# A helical minibinder against ribonuclease VapC

The starting design was an 80-residue minibinder that laid its second helix across ribonuclease VapC from Hyphomicrobiales. All structures and binding effects described here came from computational prediction, with nothing measured at the bench.

Target sequence: MFIDASAVIASLTGEPEAEIVGAKIDAARTAFAVSPVSLLETVANLARILREDHDTAHARVQEFLRVLDARTVSITPEIGMTAIAAHARYGKGRGHKARLNLGDCFAYACAKQLRVPLLCVGDDFIHTDVKVA

Starting binder sequence: MEEPIKKIEENLKKLNEVIKNTKEFIKSNGKEYKKAPEEEKKRLKFRIKYMMISFSIQKLKILVDIREQLEKIKEELENQ

A model of the two together, with the target as the first chain:
């Protein structure tokens, strides 16, 4: 499954959704994947939340991803094209309920291109055609 | 002064909850691990490692939030 930054942050910081995310991670039968975009979002948010520099937050995120045995997938031109299409259809300010920001569009695109469920928190993705984990 | 103290009280409640949850997790998952058949032990180790990282970061977040409020109180007292 592809793990959005929202799910990683919720899990790491103990937000109310952490229990549900943890149960989905524990039940998963597929390998875990993240992208450089979701990694950047996660690291930046964790650094802000913990009042730490990006290098320190990055090390914490990498340890978590190592425990999950998560792979980092490349952002290919095909993923970029899928993210552009996602933004046109579901993007924030495009009049759609989903209201995906740029990072969300890449999470969507990665999940679609890999043909895996998207693990996320919140209700933005449920209004798209992506399979939510 | 009242707002920082209120925020500290809120964070102390969160800290107590995380401490309680950590202790309960260690106890219950330790028992489950000892009883588990060998084919389940790898999955249980994965869950334990994952959750211990989560609990550690949750505690750190709470302590950083408390420290920020204590710094505000100290600054207010020094300006009196």
């Amino acid at each position: 499954m592809f793990i959005d930054a929202s799910a990683v942050i919720a899990s790491l910081t103990g937000e109310p959704e952490a229990e549900i995310v943890g149960a989905k991670i524990d039940a998963a039968r597929t390998a875990f994947a993240v992208s450089p975009v979701s990694l950047l979002e996660t690291v930046a948010n964790l650094a802000r939340i913990l009042r730490e520099d990006h290098d320190t937050a990055h090390a914490r995120v990498q340890e978590f991803l190592r425990v999950l045995d998560a792979r980092t997938v490349s952002i290919t031109p095909e993923i970029g094209m899928t993210a552009i299409a996602a933004h046109a259809r579901y993007g924030k300010g495009r009049g759609h309920k989903a209201r995906l920001n740029l990072g969300d569009c890449f999470a969507y695109a990665c999940a679609k291109q890999l043909r895996v469920p998207l693990l996320c928190v919140g209700d933005d993705f449920i209004h798209t055609d992506v399979k939510v984990a | 002064m009242e707002e920082p103290i209120k925020k500290i009280e809120e964070n102390l409640k969160k800290l107590n909850e995380v401490i309680k949850n950590t202790k309960e997790f260690i106890k219950s998952n330790g028992k489950e691990y000892k009883k588990a058949p060998e084919e389940e032990k790898k999955r249980l180790k994965f869950r334990i490692k994952y959750m211990m990282i989560s609990f550690s970061i949750q505690k750190l977040k709470i302590l950083v939030d408390i420290r920020e409020q204590l710094e505000k109180i100290k600054e207010e007292l020094e300006n009196q």

At one end of the contact, binder Arg43 and Arg47 met target Asp26, while binder Phe46, Tyr50 and Ile53 covered a hydrophobic patch including target Ile25, Phe64, Val67 and Leu68. In the middle, binder Ser54 and Gln58 lay against target residues 11 to 14. At the other end, binder Asp65 and Glu68 formed salt bridges with target Arg51. Each round altered the working design, the best so far, and was judged against it.

## Around target Arg51

Round 1 swapped binder Asp65 to Gly, and the result was expected to be a much weaker binder. The salt bridge partner for target Arg51 was gone, and no reliable pose emerged. Glycine offers no polar side chain and tends to loosen helices, and either could have mattered.

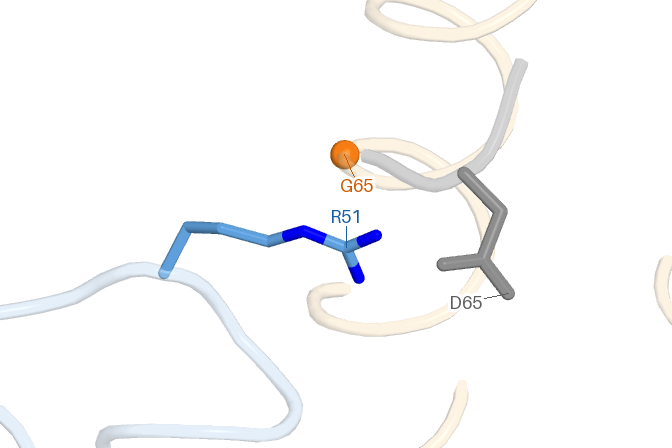
Asp65 to Gly overlaid on the earlier pose near target Arg51, with the old side chain gray, the new residue orange and the target blue. In every panel, a dashed line is a polar contact in that particular model; the discussion ignores those that don't recur across predictions.

Binder Glu68 to Gln, in round 2, was expected to give a weaker binder. Glutamine still touched target Arg51, but a neutral hydrogen bond replaced the salt bridge, suggesting that charge mattered here.

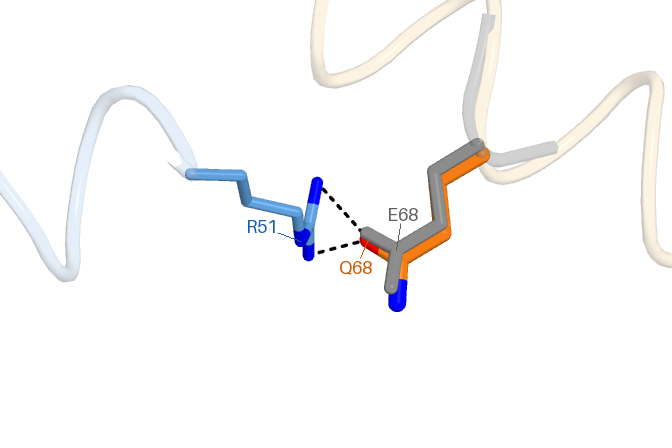
Glu68 to Gln beside target Arg51.

In round 3, binder Val64 to Ala was expected to make a stronger binder and was carried forward. Valine had rested on target Arg51, whereas alanine settled against target Leu50, with which binder Leu60 lost contact. A smaller, helix-favoring residue may have seated this end more comfortably.

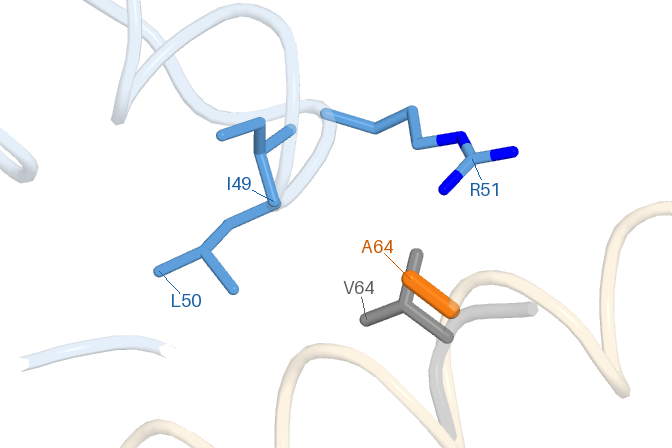
Val64 to Ala near target Ile49, Leu50 and Arg51.

Round 4 took binder Glu68 to Lys, for what was predicted to be a much weaker binder. The complex could not be modelled with confidence. A positive charge where an acid had paired with target Arg51 probably turned attraction into repulsion.

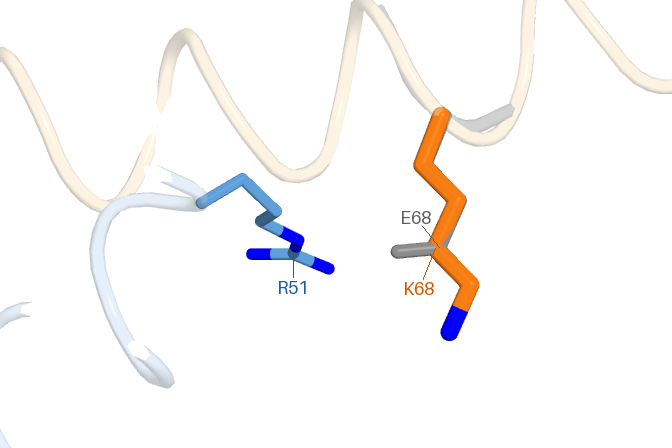
Glu68 to Lys overlaid on the earlier pose beside target Arg51.

## The hydrophobic patch and its borders

Round 5 combined binder Arg47 to Tyr with Ala64 to Trp, and a much weaker binder was expected. Arg47 had only grazed target Asp26, and Ala64 had sat against target Leu50. Tryptophan may have been too bulky there, but with no dependable pose and two swaps, the cause stayed open.

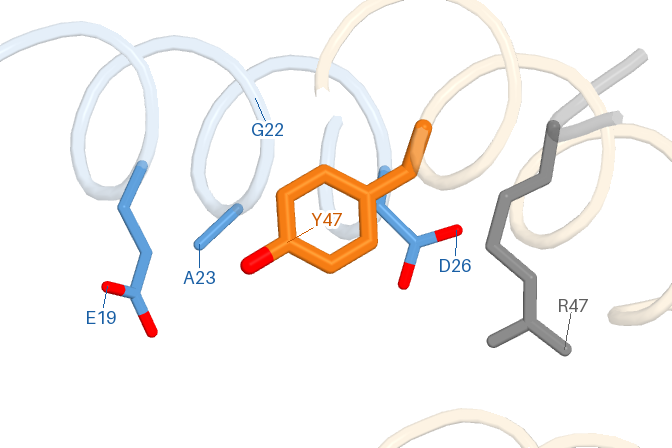
Arg47 to Tyr near target Glu19, Gly22, Ala23 and Asp26.

Binder Tyr50 to Asn and Ser54 to Val, paired in round 6, were likewise expected to yield a much weaker binder. The tyrosine had covered target Gly22, Ile25, Phe64 and Leu68, and both original residues had hydrogen-bonded to target Ser11. The variant found no convincing placement, and the two effects could not be separated.

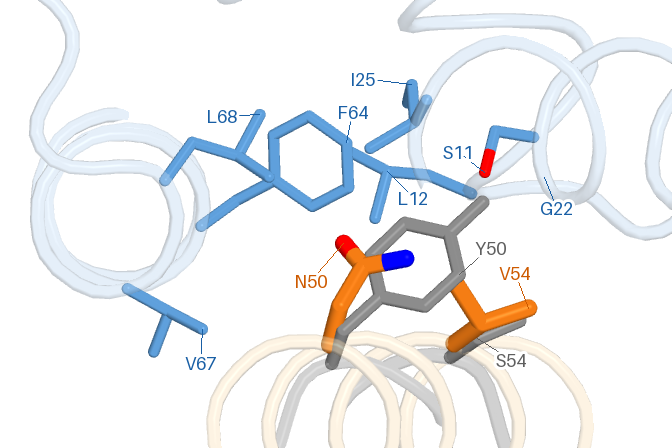
Tyr50 to Asn and Ser54 to Val near target Ser11, Leu12, Ile25 and Phe64.

With binder Phe46 to Val, round 7 produced what was expected to be a stronger binder, and this became the working design. Valine kept the contact with target Val67 but gave up Ile25 and Leu68. Binder Tyr50 gained a hydrogen bond to target Asp26, and binder Ser54 one to the target Leu12 backbone. Meanwhile binder Arg43 lost its salt bridge, and binder Ile53 left target Phe64 and Val67. Removing the ring apparently let the helix settle differently.

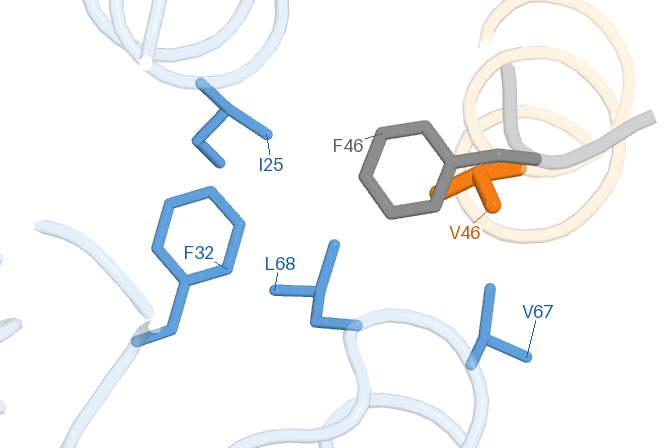
Phe46 to Val near target Ile25, Phe32, Val67 and Leu68.

Round 8, binder Ser54 to Arg, was expected to give a weaker binder. Arginine kept the hydrogen bond to the target Ser11 backbone and reached target Gly14 and Ala18, but let go of Leu12. Binder Tyr50 and Ile57 also lost some packing, as though the long side chain disturbed a close fit.

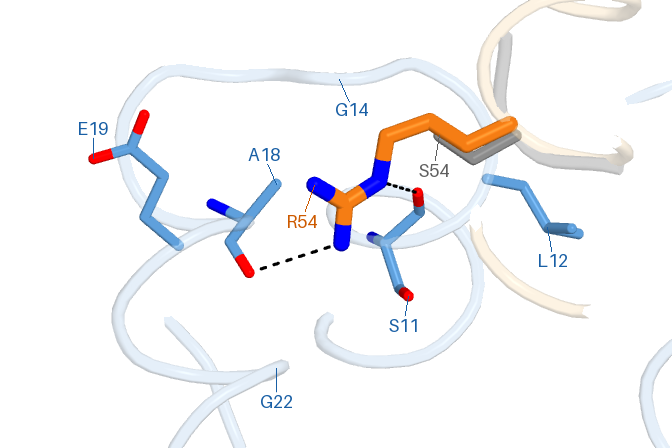
Ser54 to Arg near target Ser11, Leu12, Gly14 and Ala18.

In round 9, binder Arg43 to Tyr plus Lys49 to Leu made for a much weaker predicted binder, with no trustworthy pose. Arg43 had been marginal at target Asp26, and Lys49 had lain on target Val67. Those modest contacts did not explain so large a loss.

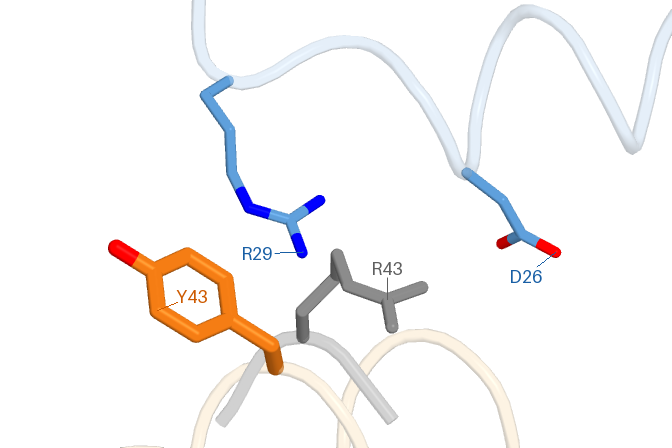
Arg43 to Tyr near target Asp26 and Arg29.

## Charged and polar contacts along the helix

After binder Asp65 to Asn in round 10, the design was expected to bind about as well as before, and the swap was not kept. A hydrogen bond to target Arg51 replaced the salt bridge, and binder Lys61 gained one to the target Thr13 backbone. Unlike position 68, this site seemed content with a neutral polar partner.

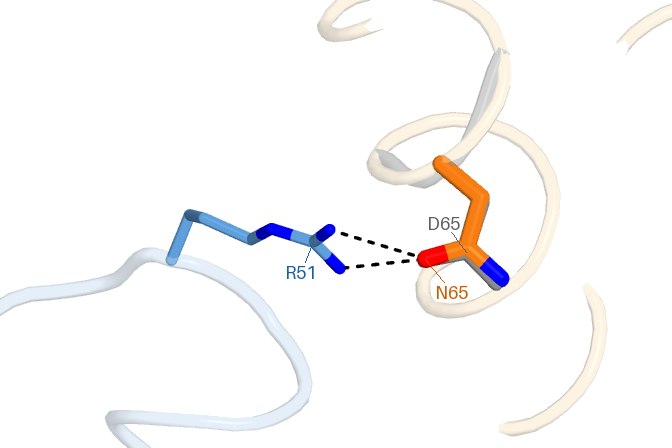
Asp65 to Asn beside target Arg51.

Round 11 joined binder Gln58 to Glu with Glu68 to Arg, and the variant was expected to be a much weaker binder. It could not be placed reliably. Gln58 had rested on target Thr13 and Gly14, and Glu68 had paired with target Arg51. Repulsion like that inferred for lysine at 68 was plausible, though this round did not isolate it.

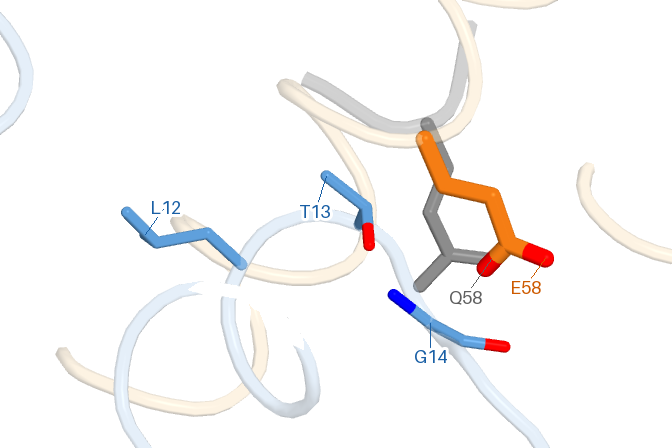
Gln58 to Glu overlaid on the earlier pose near target Leu12, Thr13 and Gly14.

A much weaker binder was also expected from binder Lys61 to Glu in round 12, which left the pose uncertain. Lysine had packed against target Ile49 without a salt bridge, so its contacts did not clearly account for the drop. Its long hydrocarbon stem or its charge may have mattered.

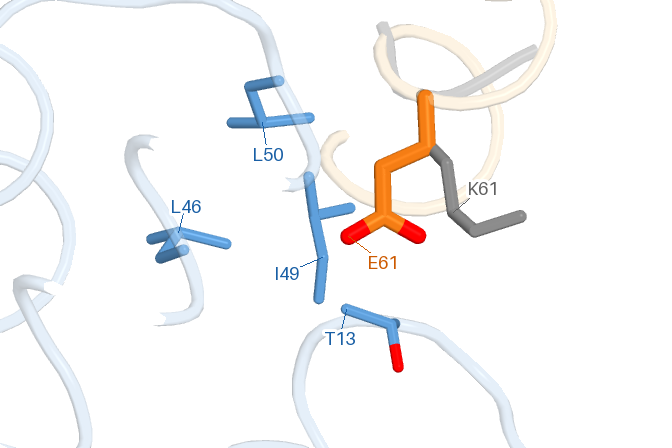
Lys61 to Glu overlaid on the earlier pose near target Thr13, Leu46, Ile49 and Leu50.

Binder Arg43 to Gln, in round 13, left predicted binding essentially unchanged and was set aside. A glancing contact with target Asp26 became a hydrogen bond to its backbone, so positive charge seemed dispensable here.

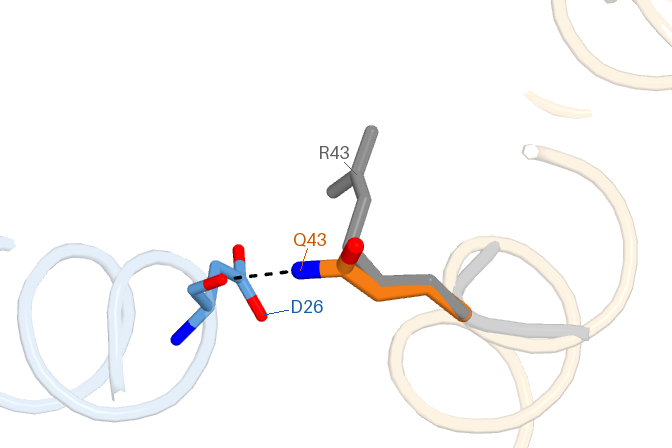
Arg43 to Gln beside target Asp26.

## From target Asp26 to the central groove

Round 14 swapped binder Tyr50 to Ser, was expected to give a comparable binder, and was not carried forward. Serine touched only target Phe64, forfeiting the hydrogen bonds to target Gly22 and Asp26 and the packing on Ile25 and Leu68. Binder Arg47 left target Asp26, but binder Arg43 regained its salt bridge there, perhaps compensating. The aromatic ring appeared unnecessary.

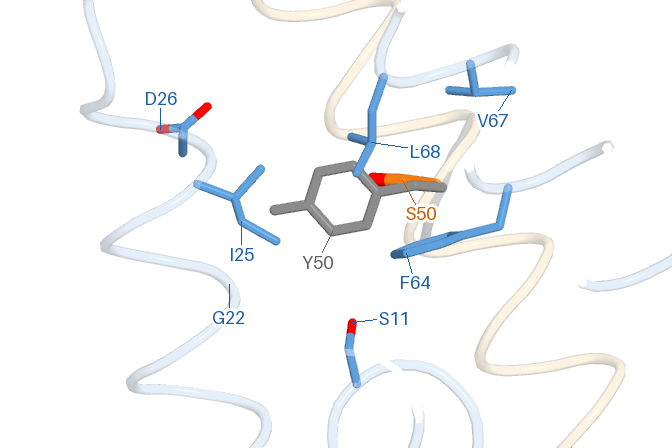
Tyr50 to Ser near target Gly22, Ile25, Asp26, Phe64 and Leu68.

In round 15, binder Thr22 to Gln together with Tyr50 to Arg was expected to make a stronger binder, and both swaps entered the working design. Arginine packed against target Gly22 and Phe64 and formed a salt bridge with Asp26, where tyrosine had offered a hydrogen bond. Binder position 22, on the first helix, had no steady target contact before or after. The salt bridge was the likelier explanation, but neither swap was tried alone.

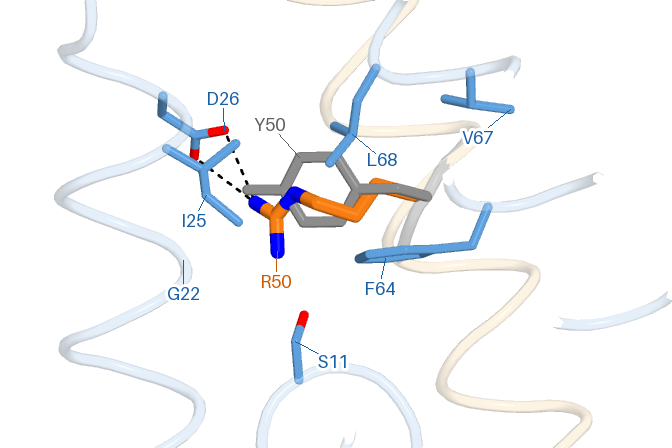
Tyr50 to Arg near target Gly22, Asp26 and Phe64.

Binder Leu60 to Glu made little difference to expected binding in round 16 and was dropped. Leucine had only brushed target Leu50 and Arg60. Glutamate came near the like-charged target Glu52, while binder Lys61 gained packing on target Leu50, and these effects may have balanced.

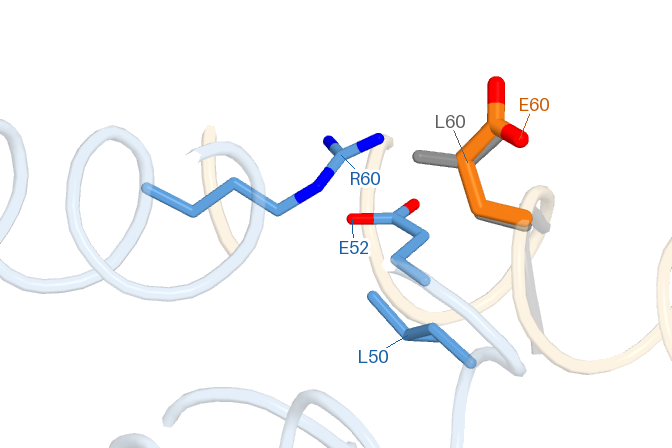
Leu60 to Glu near target Leu50, Glu52 and Arg60.

Round 17 tried binder Ser54 to Val alone, and a weaker binder was expected. Valine touched target Ser11 and Leu12 but had no hydroxyl to bond with their backbone. Binder Ile57 and Gln58 also lost target Thr13. As with arginine, a larger residue seemed to unsettle this close approach.

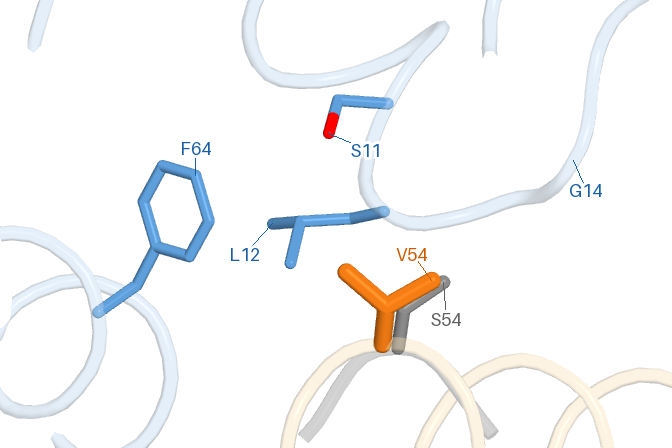
Ser54 to Val near target Ser11, Leu12, Gly14 and Phe64.

Binder Ile53 to Pro, in round 18, was expected to be a weaker binder too. The contact with target Glu63 disappeared, binder Arg50 left target Gly22, and binder Ile57 left target Leu46. Proline interrupts helical hydrogen bonding, which could explain losses a turn away on either side.

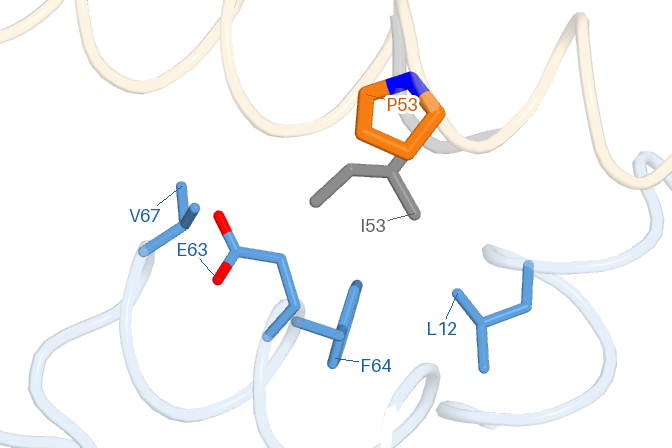
Ile53 to Pro near target Leu12, Glu63, Phe64 and Val67.

For round 19, binder Gln58 to Glu by itself, the prediction was a weaker binder. Packing on target Thr13 and Gly14 faded to a light touch, and binder Ser54 lost its hydrogen bond to target Leu12. A carboxylate probably suited this stretch of backbone less well than an amide.

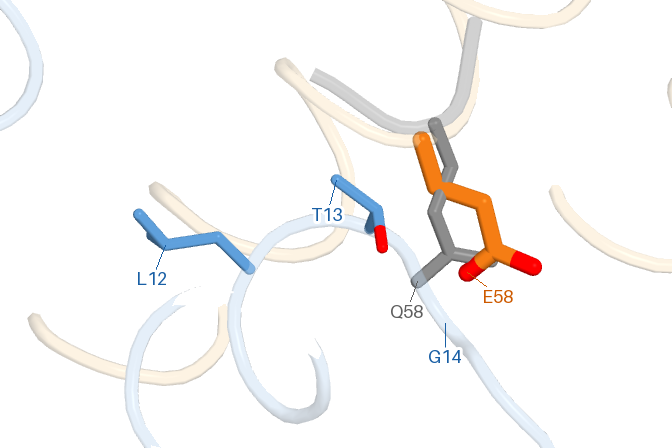
Gln58 to Glu near target Leu12, Thr13 and Gly14.

## What the VapC surface wants

The best design came from round 15 and carried Thr22 to Gln, Phe46 to Val, Tyr50 to Arg and Val64 to Ala. It was expected to be a much stronger binder than the start, and its interface was confidently modelled.

Final binder sequence: MEEPIKKIEENLKKLNEVIKNQKEFIKSNGKEYKKAPEEEKKRLKVRIKRMMISFSIQKLKILADIREQLEKIKEELENQ

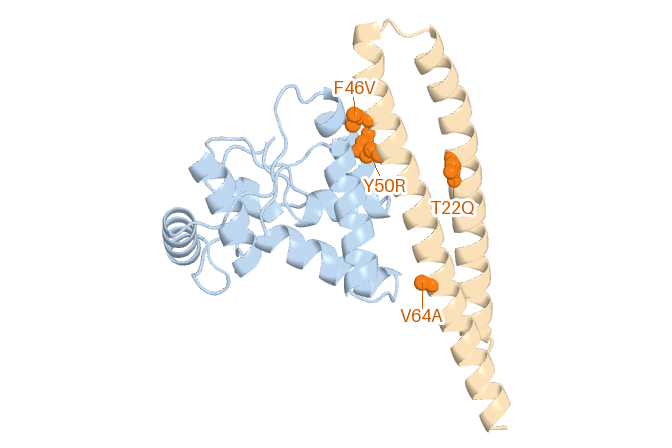
The final complex, with the target pale blue, the binder pale orange and the side chains that differ from the start as orange spheres.

The predictions favored an unbroken helix held by complementary charges at both ends: binder Arg50 against target Asp26, and binder Glu68 and Asp65 against target Arg51. Position 68 preferred its acid, whereas 65 also accepted asparagine. Between them, the models favored a small hydroxyl at binder 54 for the target Ser11 and Leu12 backbone, a neutral amide at 58 and lysine at 61. Binder Ile57, never swapped, packed centrally against target Leu12, Thr13, Leu46, Leu50 and Arg60.

Smaller hydrophobic residues were preferred at binder 46 and 64, while 43 and 60 tolerated the polar swaps tried alone. The predictions argued against positive charge at binder 68, acids at 58 and 61, larger side chains at 54, and proline at 53 or glycine at 65 within the binding helix.